Side-chain changes in a minibinder against a B12-binding domain

The starting design was a 94-residue minibinder that met its target, a B12-binding domain-containing protein, mainly through one helix and one strand. All structures and outcomes here are model-based predictions, and none comes from an experiment.

Target sequence: MSEGKSLEPGKNQSLFNERPIKILLAKPGIDGHDRGILVLAKAFRDAGMEVIYAGLLPTPEQVVDTAINEDVDVVALSLLNGAHMTVFKKVADLMKEKGVKDIAIVGGGTIPDADKPKLERMGISGNYGPGTQISVIIDHIRKRAEEVRKLKSAGQ

Starting design: QRRFEIEEEDDDDTVFRFLVRLSDESMDKLMDKLFELAEKAILSGEEIDFDEVENIIEEYADDSDDESAYIIEFRKGSNGRLRLLIKDFPPERQ

Structure prediction before any mutation:
Amino acid sequence: MSEGKSLEPGKNQSLFNERPIKILLAKPGIDGHDRGILVLAKAFRDAGMEVIYAGLLPTPEQVVDTAINEDVDVVALSLLNGAHMTVFKKVADLMKEKGVKDIAIVGGGTIPDADKPKLERMGISGNYGPGTQISVIIDHIRKRAEEVRKLKSAGQ
Amino acid sequence: QRRFEIEEEDDDDTVFRFLVRLSDESMDKLMDKLFELAEKAILSGEEIDFDEVENIIEEYADDSDDESAYIIEFRKGSNGRLRLLIKDFPPERQ
């Protein structure tokens, strides 16, 4: 049950050339203690990811600074309080301002369907609601990590 | 005997680094406490107490039959804000 890793050796890795996905998990909203972020963090770890937790209520600047300093593949932003358009946009704008192109931004939380295309135009993908199966979220993160890792390799 | 090891920092951002061997179930429980500790420290602005971290890790690091190895780091950037890093210890994943 806990050993899916052994059935897929590095299940998000191909032989010889994949490192664990490094993901920054951030809840930059005003919402209080939300155990959903812990569930995601545990699932990401179970999927073999390297998980960095930025704590409660980081500013968008703190999120971006951490993502750059840790050289993450993915920033997963989770908000349940409806502030996602403002906060996620600030994160995306800061990444663009700093010229960062090799970190994916994945959104989630209480996100109306009408907001999803707007977020995608800002470069924020996924935008999954609270009822989404975790496996769907993980598969999306793997896809985005693969995409941005190609950019990291090309820039070397 | 020792359920965890304290390792030397390997960059400027690492405050504490632990190698911990425990079951995946115990790690889930440990994460609950580590997240609480990190959130408390962030909200209060207080420094993380090393002895408190050790006590929490020791409480949940058990001699279970299902042993995985994890690295747990408390990290701090130039802005002084704490973050928590958790990853598998690669040689021990097999």
């Amino acid at each position: 049950m806990s050993e899916g890793k052994s059935l897929e050796p590095g299940k998000n890795q191909s032989l010889f050339n994949e490192r664990p996905i490094k993901i920054l998990l951030a809840k930059p909203g005003i919402d209080g203690h939300d155990r959903g972020i812990l569930v995601l963090a545990k699932a990401f770890r179970d999927a073999g990811m390297e998980v960095i937790y930025a704590g409660l209520l980081p500013t968008p600047e703190q999120v971006v600074d951490t993502a750059i300093n840790e050289d993450v593949d993915v920033v997963a932003l989770s908000l349940l309080n409806g502030a996602h358009m403002t906060v996620f946009k600030k994160v995306a704008d800061l990444m663009k301002e700093k010229g960062v192109k090799d970190i994916a931004i994945v959104g989630g939380g209480t996100i109306p369907d009408a907001d999803k295309p707007k977020l995608e135009r800002m470069g924020i993908s996924g935008n999954y609601g609270p009822g989404t199966q975790i496996s769907v979220i993980i598969d999306h993160i793997r896809k985005r990590a693969e995409e941005v890792r190609k950019l990291k390799s090309a820039g070397q | 005997q020792r359920r965890f090891e304290i390792e030397e920092e390997d960059d400027d951002d690492t405050v504490f680094r632990f190698l911990v061997r425990l079951s995946d179930e115990s790690m889930d429980k440990l994460m609950d406490k580590l997240f609480e500790l990190a959130e408390k420290a962030i909200l209060s602005g207080e420094e993380i107490d090393f002895d408190e971290v050790e006590n929490i890790i020791e409480e949940y690091a058990d001699d279970s039959d299902d042993e995985s190895a994890y690295i747990i780091e408390f990290r701090k950037g130039s802005n002084g804000r704490l973050r928590l890093l958790i990853k598998d210890f690669p040689p021990e994943r097999q």

The binder's first helix lay against target Leu38, Ala41, Lys42 and Arg45 and reached across to Tyr53. Its third strand paired with a target strand through backbone hydrogen bonds, from binder Leu84 to target Tyr53 and from binder Ile86 to target Val51. Binder Arg75 and Arg83 formed salt bridges with target Glu70. Each variant was made from the working design, the best so far, and compared with it. Mutations always refer to the binder.

Leu85Val was predicted to improve binding. On the pairing strand, leucine had packed against target Ile52, and valine touched both Ile52 and Glu50. Beta-branched residues suit strands, so valine may have steadied the pairing. This became the working design.

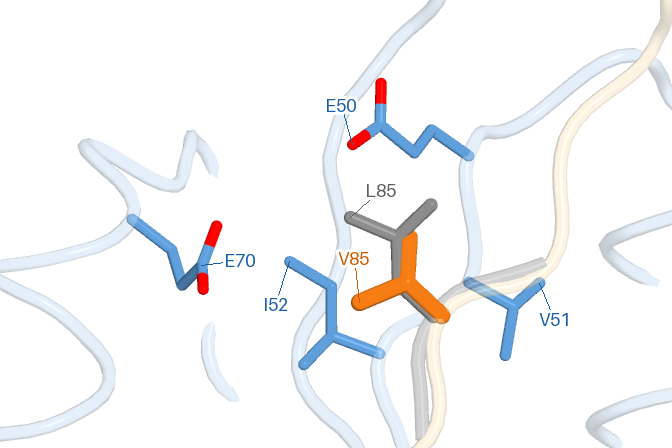
Leu85Val beside target Glu50, Val51, Ile52 and Glu70, with the old side chain gray, the new one orange and target residues blue. Only one of the repeated predictions is pictured each time, with dashes for its possible hydrogen bonds; the text counts only contacts that most of the models share.

Phe35His ranked far lower and was dropped. From the first helix, phenylalanine had covered target Leu38, Ala41 and Tyr53; with histidine, the binder could not be placed reliably. A smaller, polar ring was probably a poor match for this hydrophobic patch.

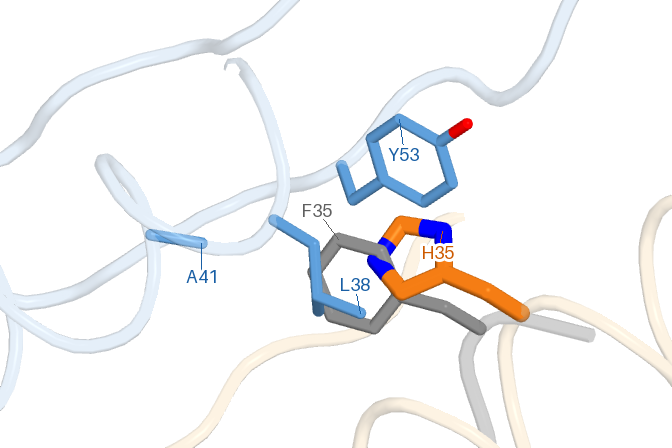
Phe35His laid onto the earlier pose, with target Leu38, Ala41 and Tyr53.

Glu39Tyr/Leu84Phe/Val85Tyr/Arg93Tyr was much less likely to bind, by the model, and was also discarded. It replaced the helix glutamate that hydrogen-bonded to target Tyr53, two residues of the pairing strand and a loop arginine with no lasting contact. The added rings may have crowded the interface, but without a trustworthy pose the cause remained open.

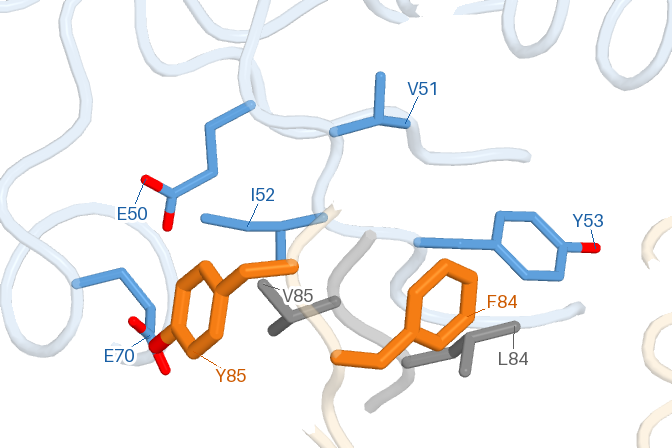
Val85Tyr and Leu84Phe laid onto the earlier pose, near target Glu50 to Tyr53 and Glu70.

Ala38Leu ranked higher and was kept. The helix alanine had made no steady contact, whereas leucine reached target Tyr53, and binder Ile42, a turn further along, now touched target Gly55. The larger side chain apparently extended the hydrophobic packing around the tyrosine.

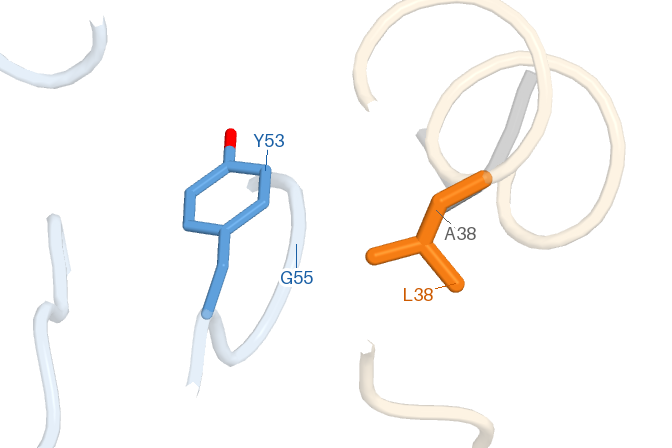
Ala38Leu with target Tyr53 and Gly55.

Asp32Glu/Glu39Asp, both in the first helix, was more likely to bind, by the model, and was carried forward. Asp39 preserved the hydrogen bond to target Tyr53 and the packing on Tyr53 and Leu56, and added a hydrogen bond to the Leu56 backbone. Glu32 stayed against target Leu38 but lost the salt bridge to Lys42. The shorter acid at 39 may have fitted the target loop better, although neither mutation was tried alone.

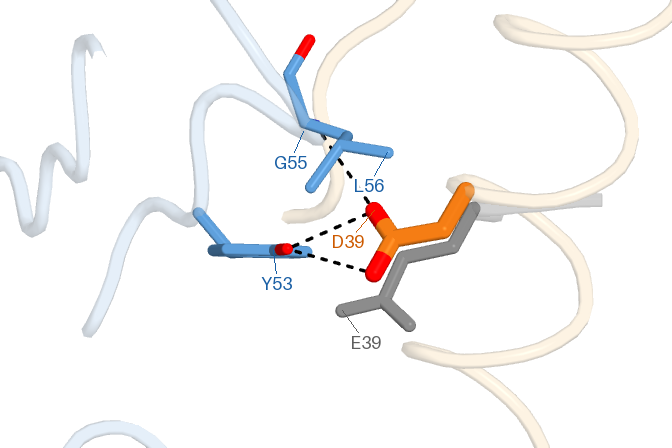
Glu39Asp with target Tyr53, Gly55 and Leu56.

Met31Leu/Tyr70Gln/Arg75Lys/Lys87Glu was predicted to impair binding severely and was rejected. Met31 had packed on target Ala41 and Arg45, but leucine only grazed target Leu38. On the pairing strand, Glu87 put a negative charge beside target Glu50. In the second strand, Gln70 hydrogen-bonded to target Arg45 and Lys75 kept the bridge to target Glu70, while binder Asp28 lost its bridge to Arg45. Lost packing and charge repulsion were both plausible causes.

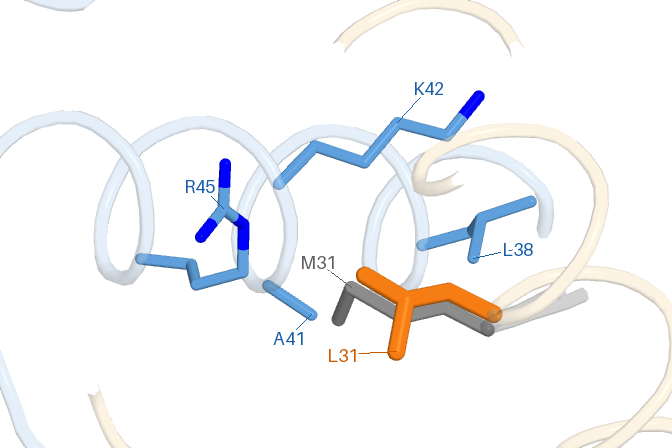
Met31Leu with target Leu38, Ala41, Lys42 and Arg45.

Asp28Tyr/Asp88His left the ranking essentially unchanged and was not adopted. In the helix, Tyr28 gave up the salt bridge to target Arg45 and packed on target Leu38 as well as Lys42. On the third strand, His88 rested against target Arg45 and Gly48, which the aspartate had only brushed. New packing may have offset the lost charge pair.

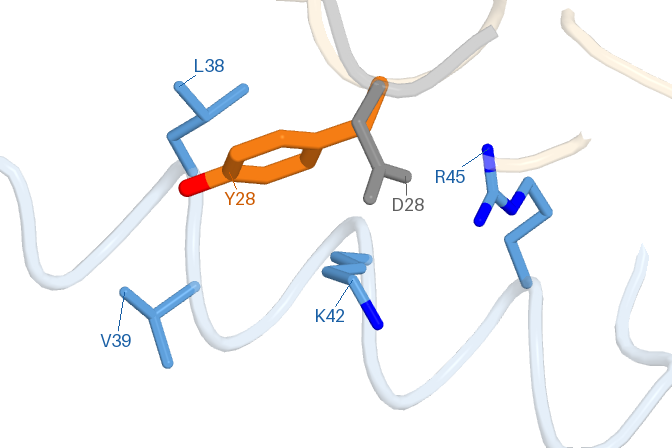
Asp28Tyr with target Leu38, Val39, Lys42 and Arg45.

Gly77Arg ranked lower and was left behind. The second-strand glycine had made no stable contact, and arginine reached target Asn69, so the contacts did not explain the decline. Glycine may have allowed a backbone shape that the binder needed near the end of this strand.

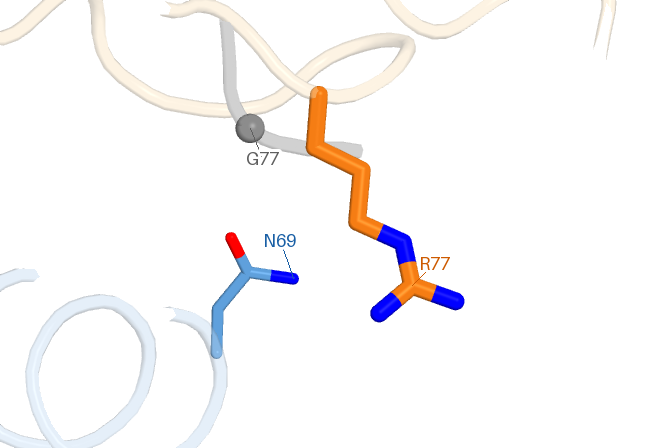
Gly77Arg with target Asn69.

Phe35Tyr was predicted to weaken binding and was not kept. Tyrosine covered the same target residues, Leu38, Ala41 and Tyr53, but binder Met31 lost contact with target Arg45. Together with the histidine result, this suggested that the patch accepted polar groups poorly.

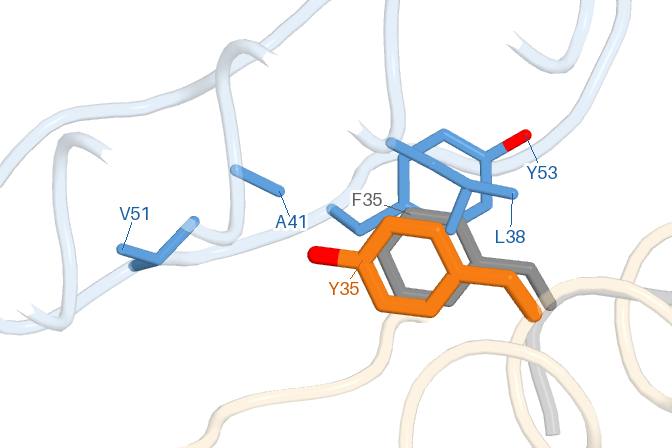
Phe35Tyr with target Leu38, Ala41, Val51 and Tyr53.

Asp28Tyr/Asp39Ser/Leu84Trp/Asp88Thr ranked far lower and was abandoned. The binder took a different pose, with Tyr28 against target His33, Asp34, Arg35 and Leu38, and Ser39 without any of the aspartate's contacts. The strand pairing slipped: the Trp84 backbone bonded to target Gly55 instead of Tyr53, and Thr88 paired with target Val51. Asp28Tyr had appeared earlier in a neutral variant, so the other mutations were probably involved.

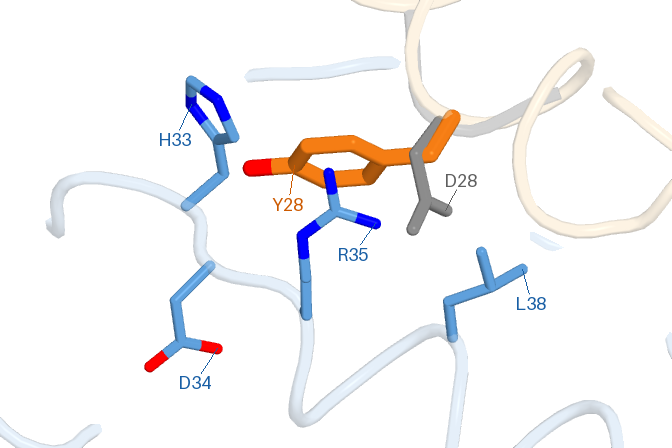
Asp28Tyr, with the old binder laid onto the new pose, near target His33, Asp34, Arg35 and Leu38.

With Met31Gly/Arg81Phe, the model found binding much less likely, and the working design stood. Glycine removed the packing on target Ala41 and Arg45, and it also tends to destabilize helices. On the third strand, Arg81 had hydrogen-bonded to the backbone of target Ala54 and Leu56 and touched Pro58 and Gln62; phenylalanine retained only the Gln62 contact. The pose shifted, perhaps because helix and strand lost anchors together.

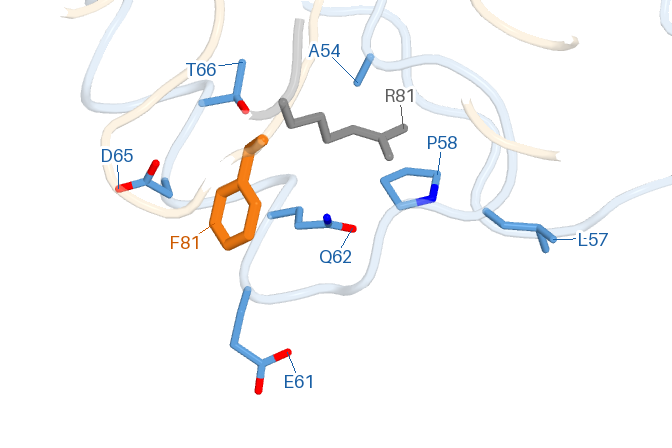
Arg81Phe with nearby target residues, including Ala54, Pro58 and Gln62.

Arg81Leu/Arg83Lys, both on the third strand, ranked lower and was set aside. Lys83 maintained the salt bridge to target Glu70 and the packing on Ile52, and also touched Thr66. Leu81, like phenylalanine before it, met only target Gln62. Neither side chain can donate hydrogen bonds, which made position 81 the likelier source of the loss.

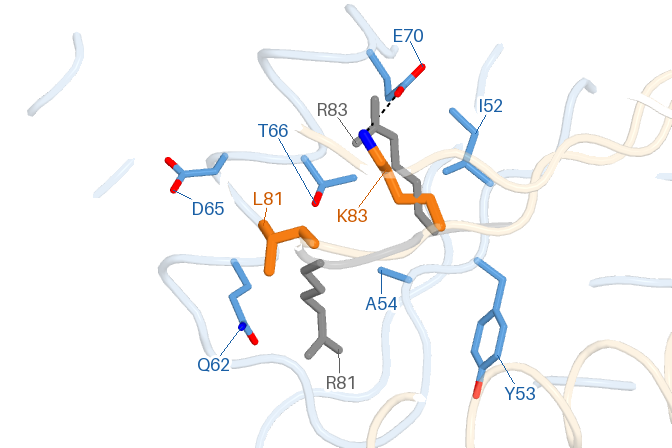
Arg83Lys and Arg81Leu with target residues including Ile52, Ala54, Gln62 and Glu70.

Asp24Glu/Asp28Ile was predicted to impair binding greatly and was discarded. At the start of the helix, Glu24 gained a salt bridge to target Lys42 but remained near the like-charged Asp46. Ile28 touched Lys42 without bridging to target Arg45, the pose shifted, and binder Met31 came off Arg45. The missing bridge was unlikely to be the whole explanation, since the neutral Tyr28 variant had lacked it too.

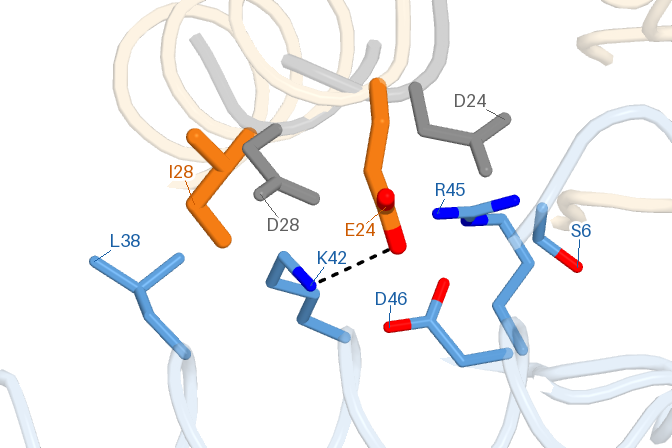
Asp28Ile and Asp24Glu with target Leu38, Lys42, Arg45 and Asp46.

Asp24Gln/Met27Ile/Asp39Gln/Val85Ile fell far below the working design and did not replace it. Gln24 exchanged repulsion from target Asp46 for a hydrogen bond, Ile27 still packed on target Arg45, and Ile85 kept the valine's contacts. Gln39, however, lost the hydrogen bonds to target Tyr53 and Leu56 and merely packed on Leu56. That was the clearest loss, though its share of the outcome was unknown.

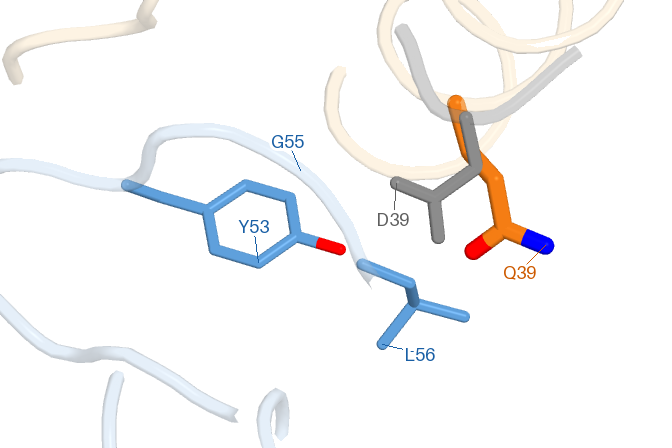
Asp39Gln with target Tyr53, Gly55 and Leu56.

Arg75Lys/Arg83Leu made no clear difference to predicted binding, so the working design stayed. Lys75 still bridged to target Glu70. Leu83 gave up its own bridge but added packing on target Ala54 and Thr66 to that on Ile52 and Glu70. Position 83 therefore seemed not to need a charge.

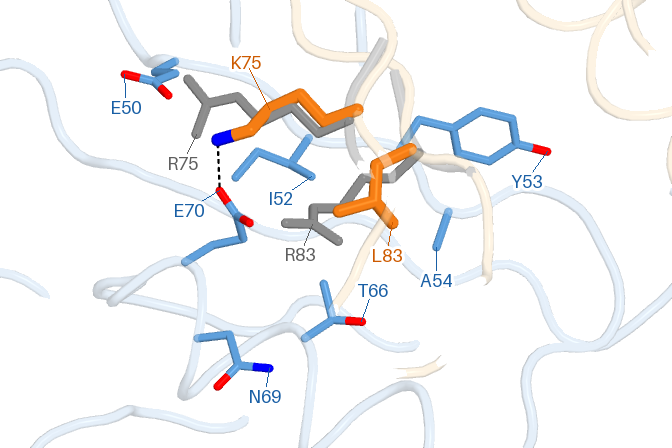
Arg83Leu and Arg75Lys with target residues including Ile52, Ala54, Thr66 and Glu70.

Asp24Lys/Phe35Met/Arg83Leu/Glu92Ser was predicted to improve binding and became the working design. Lys24 turned the repulsion from target Asp46 into a salt bridge, although it sat near the positive Arg45. Flexible, nonpolar Met35 kept the phenylalanine's contacts and added target Ile37. Leu83 again spread over target Ala54 and Thr66, and Ser92, in a previously unengaged loop position, touched target Gly48. Better charge matching and broader packing may both have helped, but no single mutation could be credited.

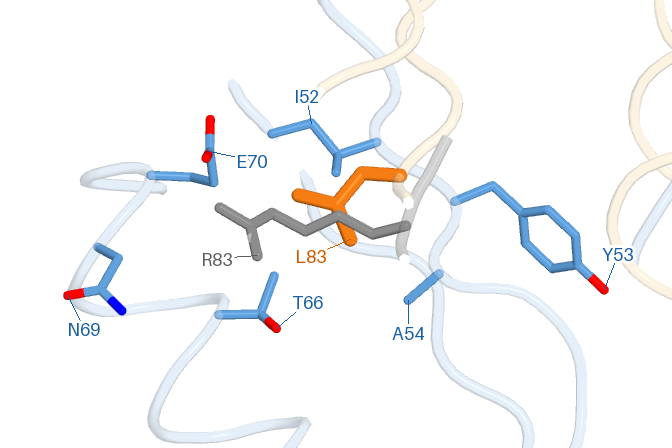
Arg83Leu with target residues including Ile52, Ala54, Thr66 and Glu70.

This was the best design overall, ranking far above the start with a confidently predicted interface. It carried Asp24Lys/Asp32Glu/Phe35Met/Ala38Leu/Glu39Asp/Arg83Leu/Leu85Val/Glu92Ser.

Final design: QRRFEIEEEDDDDTVFRFLVRLSKESMDKLMEKLMELLDKAILSGEEIDFDEVENIIEEYADDSDDESAYIIEFRKGSNGRLLLVIKDFPPSRQ

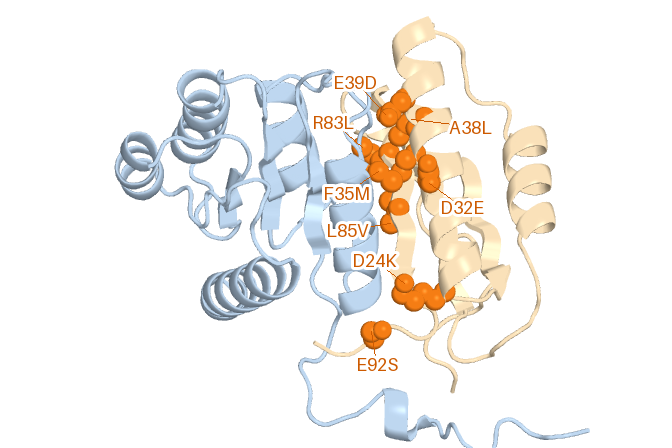
The final complex, with the target pale blue, the binder pale orange and side chains that differ from the start as orange spheres.

For this target, the predictions favored a helix with nonpolar side chains over Leu38, Ala41 and Tyr53: methionine at binder position 31, methionine or phenylalanine at 35 and leucine at 38. They also favored a strand paired with target Val51 and Tyr53, with valine at binder position 85 and either leucine or arginine at 83. The preferred polar anchors were binder Asp39, bonded to target Tyr53 and Leu56, and binder Arg81, bonded to the backbone of target Ala54 and Leu56. The best design also set positive residues against target Asp46, Glu50 and Glu70.

The predictions argued against polar rings at binder position 35 and arginine in place of Gly77. Less directly, because the mutations came in groups, they argued against replacing Met31 or Arg81, losing the acid at 39, putting bulky rings at 84 and 85, or placing an acid beside target Glu50.